The target is a bacterial NusG domain-containing protein, or possibly one domain of it. Its site consists of β-strands and adjoining loops, with hydrophobic side chains lying among polar and charged ones.

The target sequence is: MLRLTLGDKILIGGLLLLSLASYPLLRTLMTEGSQVQIETDGRIFQVVSLDVDQTIAVPGPLGATFVVIHAGAVHVSASPCHNKICVNTGEISYAGQMIVCVPNKVVVRVIGKQELPYDAVTQ

The binder, a nanobody, starts as: QVQLQESGGGLVQPGGSLRLSCAASGLTGPVYLDSWYRQAPGKERELVATTTSDGSNIQYADSVKGRFTISRDNAKNTVSLQMNSLKPEDTAVYYCNLYEQIGRGFDEYWGQGTQVTVSS

The predicted pose of the binder on its target:
């Protein structure tokens, strides 16, 4: 049987408290997106700020896909895809969310400010 | 009003070359994106090549990679498509497509089309 010393209990308790305290803070800081990464055919087309309202025309094999950034959120307003899956996805605004237009090979990904360097290195 | 004028089409033998040009006039804002589409008889229109106005992102259809080159002269607002090693399958009407940036949005324009025929 394993016996826990007082030092072990303090260490375990300390790690649990750090985990519990860090989770709500990280969720608050990391749940809101700061940038939109737009990819075509597996390559980055543009990375833009969620804070700047704009419309981006993204080229694709079927035609242009229109990506709209408004009020800290992004959505696809029009796409040449028949099933309208990416248009019907609606708005995304939190880091890690994405909209995918498979037939037009467009991916719209919301990324957090501190996650951008990590994702940019792998791409 | 904005007008796109394609030129450079014609009849050419297989293995030949053509250079298409599309000149834009009447623009009130900067060009954002230029593309060439083509439509063969009985087929849907397809993207051939596209470029951003600064040349930072250029894409080609798989069927034309290595044979076609898109380029843009920003001073003349003219986009060109150099077509080499032409095949009968390249026979189509070629259309210039342009997106002009107007404020926070885009206006889309199409040319009338120019016929390219590859036949012996």
């Amino acid at each position: 049987m394993l016996r826990l010393t007082l030092g072990d209990k303090i260490l375990i308790g300390g790690l649990l408290l750090l985990s519990l305290a860090s989770y709500p803070l990280l969720r608050t800081l990391m749940t809101e997106g700061s940038q939109v990464q737009i990819e075509t055919d597996g390559r980055i087309f543009q990375v833009v700020s969620l804070d700047v309202d704009q419309t981006i025309a993204v080229p694709g094999p079927l035609g242009a896909t229109f990506v709209v950034i408004h009020a800290g959120a992004v959505h696809v307003s029009a796409s040449p895809c028949h099933n309208k899956i990416c248009v019907n996805t609606g708005e995304i605004s939190y880091a890690g969310q994405m909209i995918v237009c498979v037939p037009n090979k467009v991916v719209v990904r919301v990324i957090g400010k501190q996650e951008l360097p990590y994702d940019a290195v792998t791409q | 009003q904005v007008q796109l004028q394609e030129s450079g089409g014609g009849l050419v033998q297989p293995g030949g070359s053509l250079r298409l040009s599309c000149a834009a006039s009447g623009l009130t804002g900067p060009v954002y994106l230029d593309s060439w589409y083509r439509q063969a008889p009985g087929k849907e229109r397809e993207l051939v090549a596209t470029t951003t106005s600064d040349g930072s992102n250029i894409q080609y259809a798989d069927s034309v990679k290595g044979r076609f080159t898109i380029s843009r002269d920003n001073a003349k607002n003219t986009v060109s498509l150099q077509m080499n090693s032409l095949k009968p399958e390249d026979t189509a009407v070629y259309y210039c497509n342009l997106y002009e940036q107007i404020g926070r949005g885009f206006d889309e324009y199409w040319g009338q089309g120019t016929q390219v025929t590859v036949s012996s």

Residues are numbered sequentially along each chain, not by an antibody convention. All structures and changes in binding are computed predictions, not measurements.

The first design puts aspartate in place of the binder's Tyr99, tyrosine in place of Arg104 and asparagine in place of Phe106, and the predicted consequence is greatly weakened binding. In the starting CDR3, Tyr99 rests against target Ala64 and Phe66, while Phe106 covers target Thr55, Ile56 and Ala57. The variant cannot be placed reliably, but small polar groups plausibly suit this largely hydrophobic surface poorly. The starting sequence remains the working design.

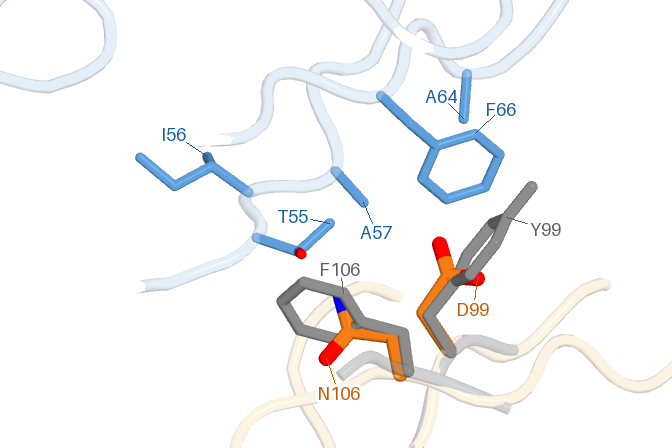
Aspartate and asparagine (orange) in place of Tyr99 and Phe106 (gray), overlaid on the starting pose beside target Ile56, Ala57 and Phe66 (blue). Dashes in these pictures mark polar contacts in a single prediction; the discussion ignores those that don't recur across predictions.

When phenylalanine is introduced in place of Asn57, predicted binding improves greatly. In CDR2, the asparagine contacts only target Phe45, whereas the ring also reaches Thr40, Arg43 and Pro59. Hydrogen bonds appear from binder Tyr37, Ile58 and Gln59 to target Gly63, Arg43 and Asp41, respectively, suggesting that the larger hydrophobic group helps seat its neighbours. This becomes the working design.

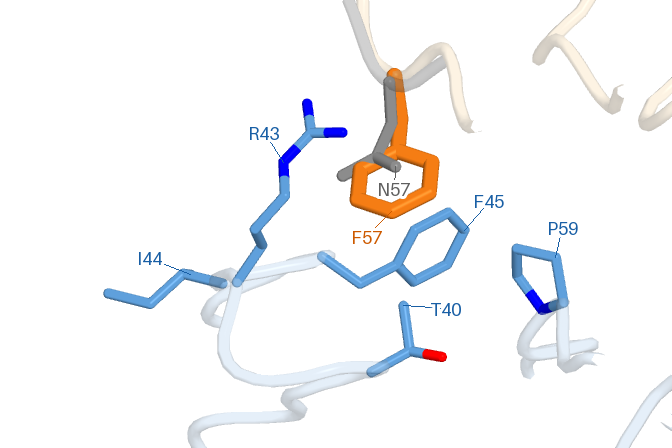
Phenylalanine in place of Asn57, with target Thr40, Arg43, Phe45 and Pro59.

For phenylalanine in place of Tyr32 and threonine in place of both Ile58 and Arg104, computed binding is essentially unchanged. In CDR1, the ring loses its hydrogen bond to the target's Ala57 backbone but gains contact with Phe45, while position 58 loses its backbone bond to target Arg43. Gains may offset losses, and the swaps are not kept.

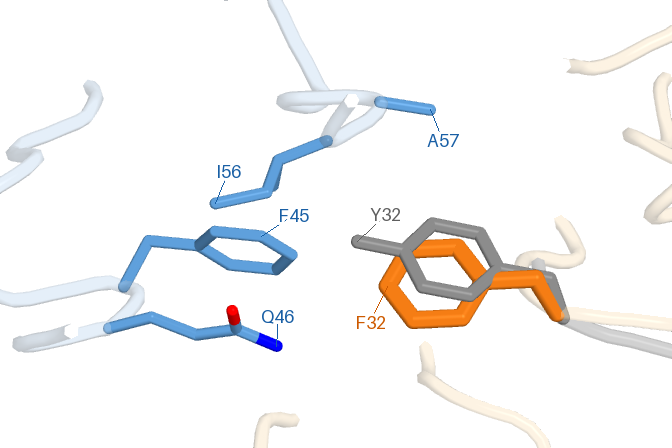
Phenylalanine in place of Tyr32, with target Phe45 and Ala57.

The design with arginine in place of both Leu33 and Tyr99 and glutamine in place of Phe106 is predicted to fall far short of the working design. No dependable pose emerges. Leu33 ordinarily lies against target Pro59, so all three swaps put charged or polar groups at hydrophobic contacts, a likely cause.

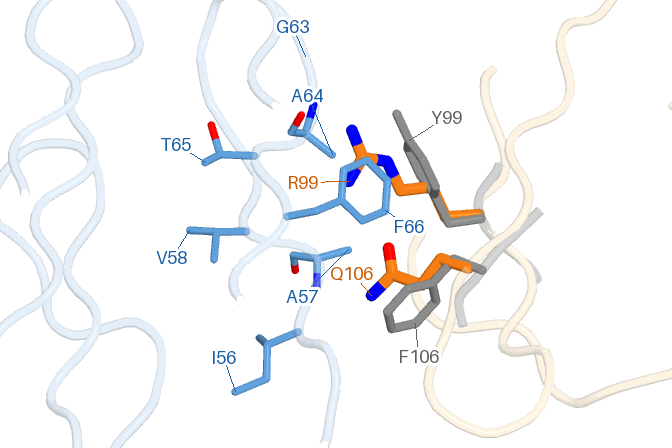
Arginine and glutamine in place of Tyr99 and Phe106, overlaid on the earlier pose near target Ile56, Ala64 and Phe66.

Following a swap to arginine in place of Thr52, modelled binding is about the same. Both side chains meet target Phe45, and arginine adds a hydrogen bond to Gln46, while binder Phe57 trades target Pro59 for Ile44. The new bond may merely replace one with water, and the swap is set aside.

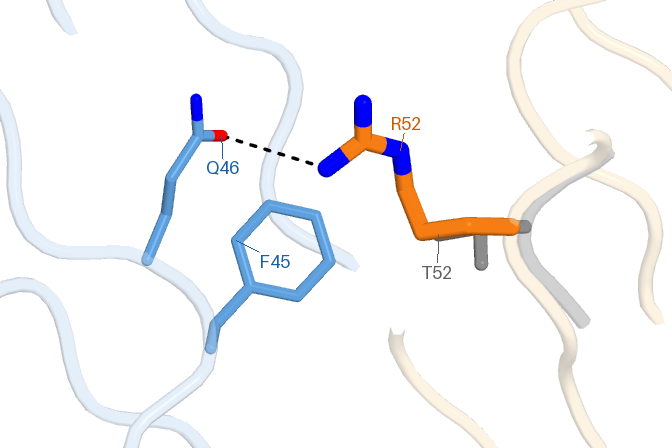
Arginine in place of Thr52, with target Phe45 and Gln46.

With serine in place of Arg104, the target is predicted to be engaged about as well as by the working design, which stands. The backbone hydrogen bond to target Thr55 fades to a glancing contact, so neither it nor the long side chain appears essential.

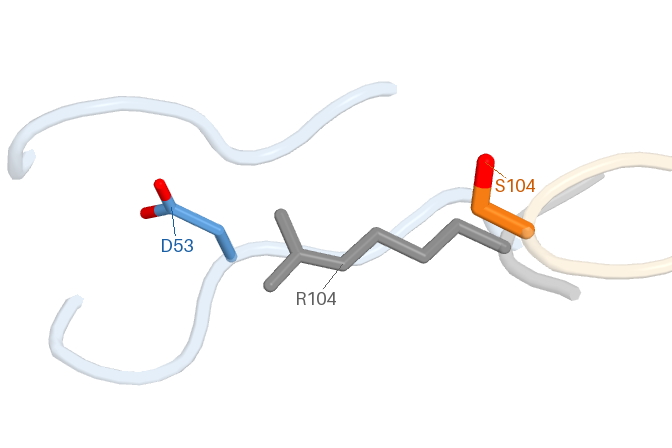
Serine in place of Arg104, with target Asp53.

The expected consequence of arginine in place of Thr52 and proline in place of Arg104 is preserved binding. Arg52 again bonds to target Gln46, while proline, which lacks an amide hydrogen, only grazes target Thr55. Neither swap is carried forward.

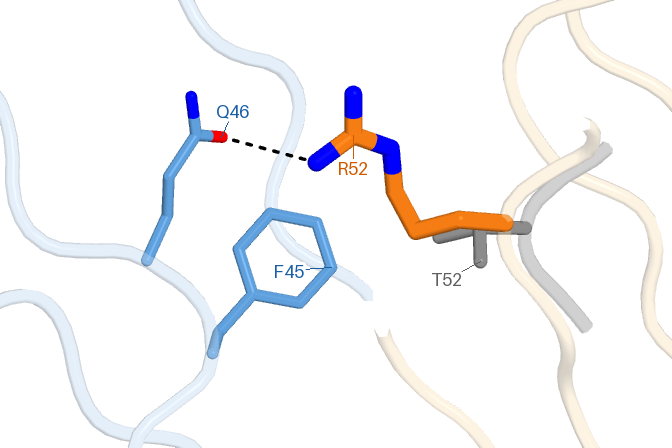
Arginine in place of Thr52, beside target Phe45 and Gln46.

When arginine is introduced in place of Thr52, asparagine in place of Gln59 and phenylalanine in place of Tyr99, predicted binding improves. Arg52 maintains the contact with target Phe45, and the shorter Asn59 bonds to target Arg43 as well as Asp41. Phe99, lacking the hydroxyl, adds target Ala57 to Ala64 and Phe66. Binder Tyr32 and Leu33 also close onto target Phe45, although some contacts elsewhere lapse. Since Arg52 alone is neutral, the gain probably involves the other swaps or the combination. All three enter the working design.

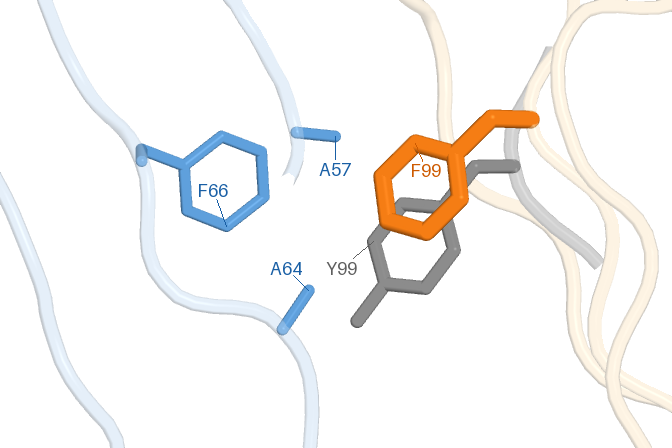
Phenylalanine in place of Tyr99, with target Ala57, Ala64 and Phe66.

For proline in place of Arg104, computed binding holds level with this new working design. Contact with target Gln54 and the backbone bond to Thr55 disappear, again suggesting a tolerant position. Arginine is retained.

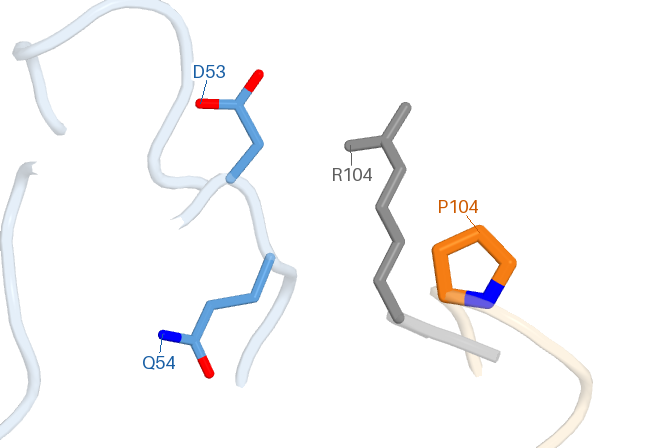
Proline in place of Arg104, with target Asp53 and Gln54.

The design with glycine in place of Arg52, isoleucine in place of Phe99 and lysine in place of Arg104 greatly underperforms the working design in predicted binding. Glycine leaves target Phe45, isoleucine loses Phe66 and only brushes Ala57 and Ala64, and lysine scarcely reaches Thr55. Given the tolerance at binder position 104, lost packing at 52 and 99 is the likelier cause.

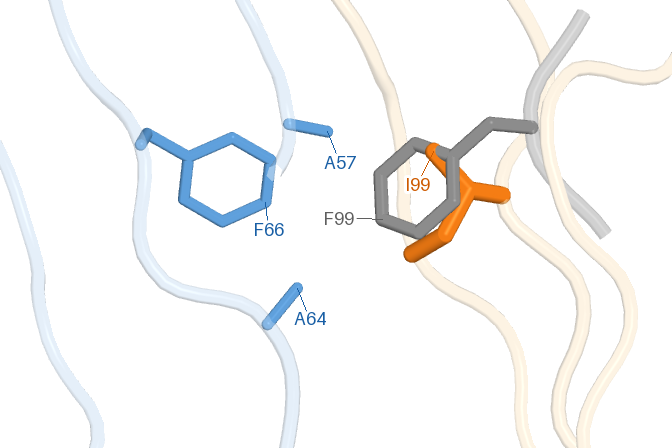
Isoleucine in place of Phe99, with target Ala57, Ala64 and Phe66.

Following swaps to serine in place of Thr50, valine in place of Arg104 and glycine in place of Phe106, modelled binding is reduced. Serine still meets target Pro59, and valine keeps the backbone bond to target Thr55. Glycine, however, has no side chain to cover target Thr55 through Ala57, which probably accounts for the decline.

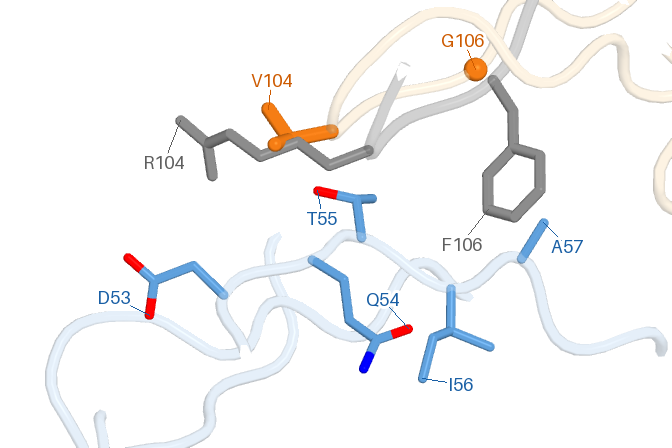
Valine and glycine in place of Arg104 and Phe106, with target Asp53 through Ala57.

With tyrosine in place of Phe57, predicted engagement matches that of the working design. The ring keeps its packing partners and adds a hydrogen bond to the target's Thr40 backbone, perhaps just repaying the cost of stripping water from the hydroxyl. Phenylalanine stays.

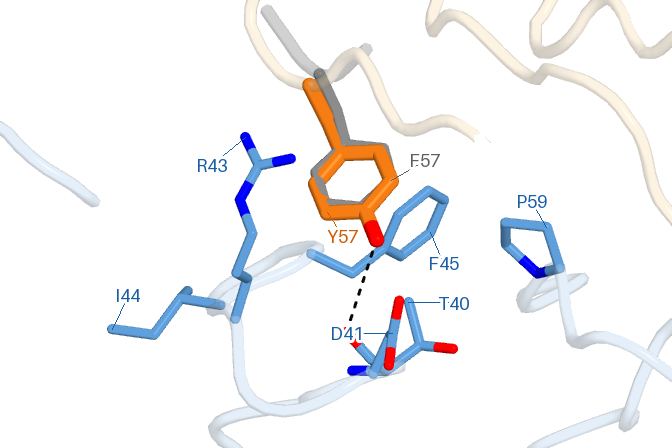
Tyrosine in place of Phe57, with target Thr40, Arg43, Ile44 and Phe45.

The computed consequence of asparagine in place of Arg52, glutamine in place of Phe57 and tyrosine in place of Phe99 is much weaker binding. The pose is too uncertain to assign contacts. Because Tyr99 serves in earlier working designs, suspicion falls on CDR2, particularly the loss of the ring against target Arg43 and Phe45.

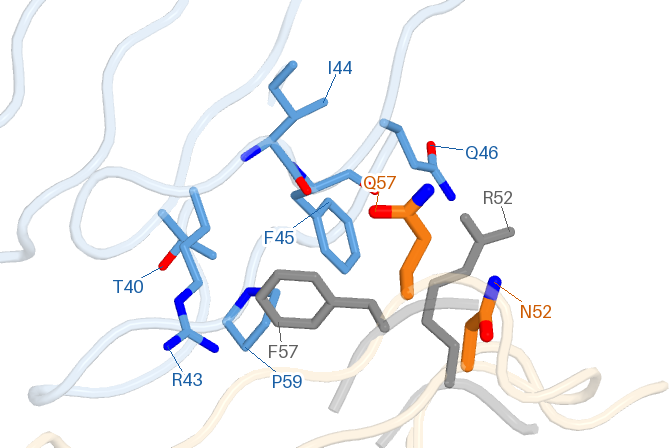
Asparagine and glutamine in place of Arg52 and Phe57, overlaid on the earlier pose near target Arg43, Phe45 and Gln46.

When alanine is introduced in place of Gly105, predicted binding holds steady. A faint contact with target Thr55 vanishes, as does binder Arg104's backbone bond to it. The methyl group finds no lasting partner and is not adopted.

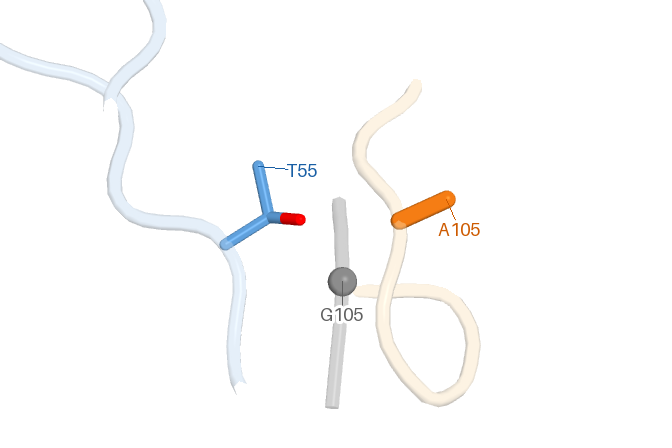
Alanine in place of Gly105, with target Thr55.

For glycine in place of Arg52, glutamine in place of Asn59 and threonine in place of Arg104, modelled binding deteriorates sharply. Position 52 loses target Phe45, position 59 its bonds to target Asp41 and Arg43, and position 104 its bond to target Thr55. Binder Phe57 also slips from target Arg43 and Ile44, as in the other Gly52 design. Since Gln59 and Thr104 are tolerated earlier, glycine may be unsettling CDR2.

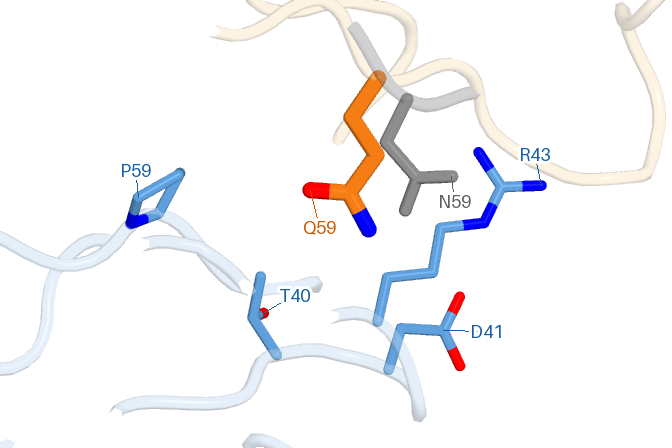
Glutamine in place of Asn59, with target Asp41 and Arg43.

The design with phenylalanine in place of Tyr32 and methionine in place of Phe106 is predicted to outperform the working design. Phe32 gives up hydrogen bonds to target Gln46 and Ala57 and lies against Phe45 and Ile56. Met106 touches only target Ile56, where the ring spans Thr55 through Ala57. Elsewhere, binder Arg104 gains a salt bridge to target Asp53, and binder Asp62 no longer sits close to the like-charged target Asp41. Flexible methionine may permit this adjustment, though neither swap is tested alone. Both are kept.

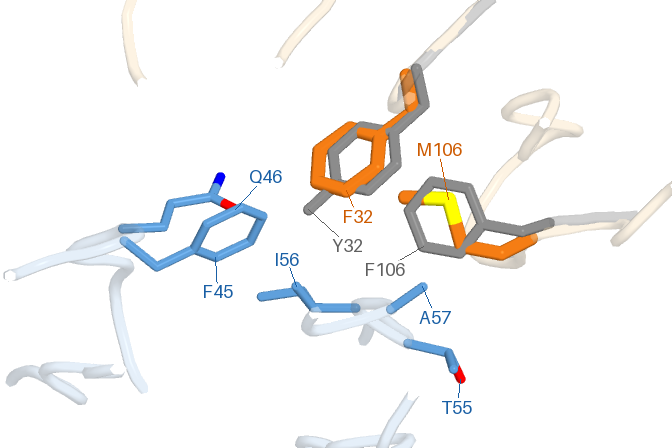
Phenylalanine and methionine in place of Tyr32 and Phe106, with target Phe45, Ile56 and Ala57.

This design, carrying Phe32, Arg52, Phe57, Asn59, Phe99 and Met106, is the best overall. It is predicted to bind far better than the start, with moderate confidence in its modelled interface.

Its sequence is: QVQLQESGGGLVQPGGSLRLSCAASGLTGPVFLDSWYRQAPGKERELVATTRSDGSFINYADSVKGRFTISRDNAKNTVSLQMNSLKPEDTAVYYCNLFEQIGRGMDEYWGQGTQVTVSS

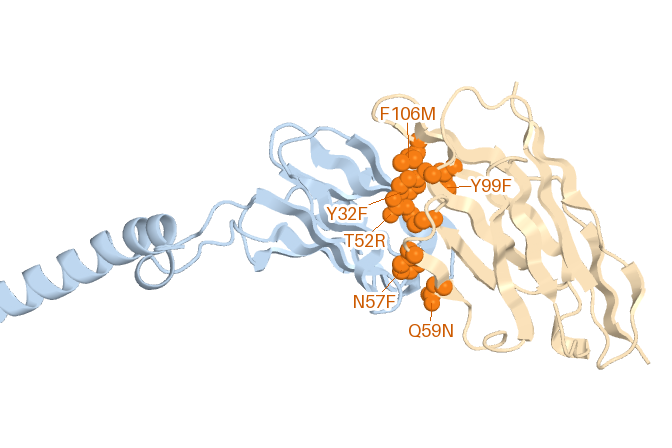
The final complex, with the target pale blue, the binder pale orange and the changed side chains as orange spheres.

The predictions favour hydrophobic cover of the target's strands, with polar contacts alongside. The clearest preference is for phenylalanine or tyrosine at binder position 57, against target Thr40, Arg43, Ile44 and Phe45. Combined swaps also suggest an aromatic ring at 99 for target Ala64 and Phe66, sizeable hydrophobic groups at 32 and 106 around target Ile56, and a short amide at 59 for target Asp41 and Arg43. Binder position 52 accepts threonine or arginine against target Phe45, and 104 tolerates varied side chains. The predictions disfavour designs with glycine at 52 or 106, charge at 33 or 99, or polar amides at 57 or 106, and an extra hydrogen bond alone brings no evident gain.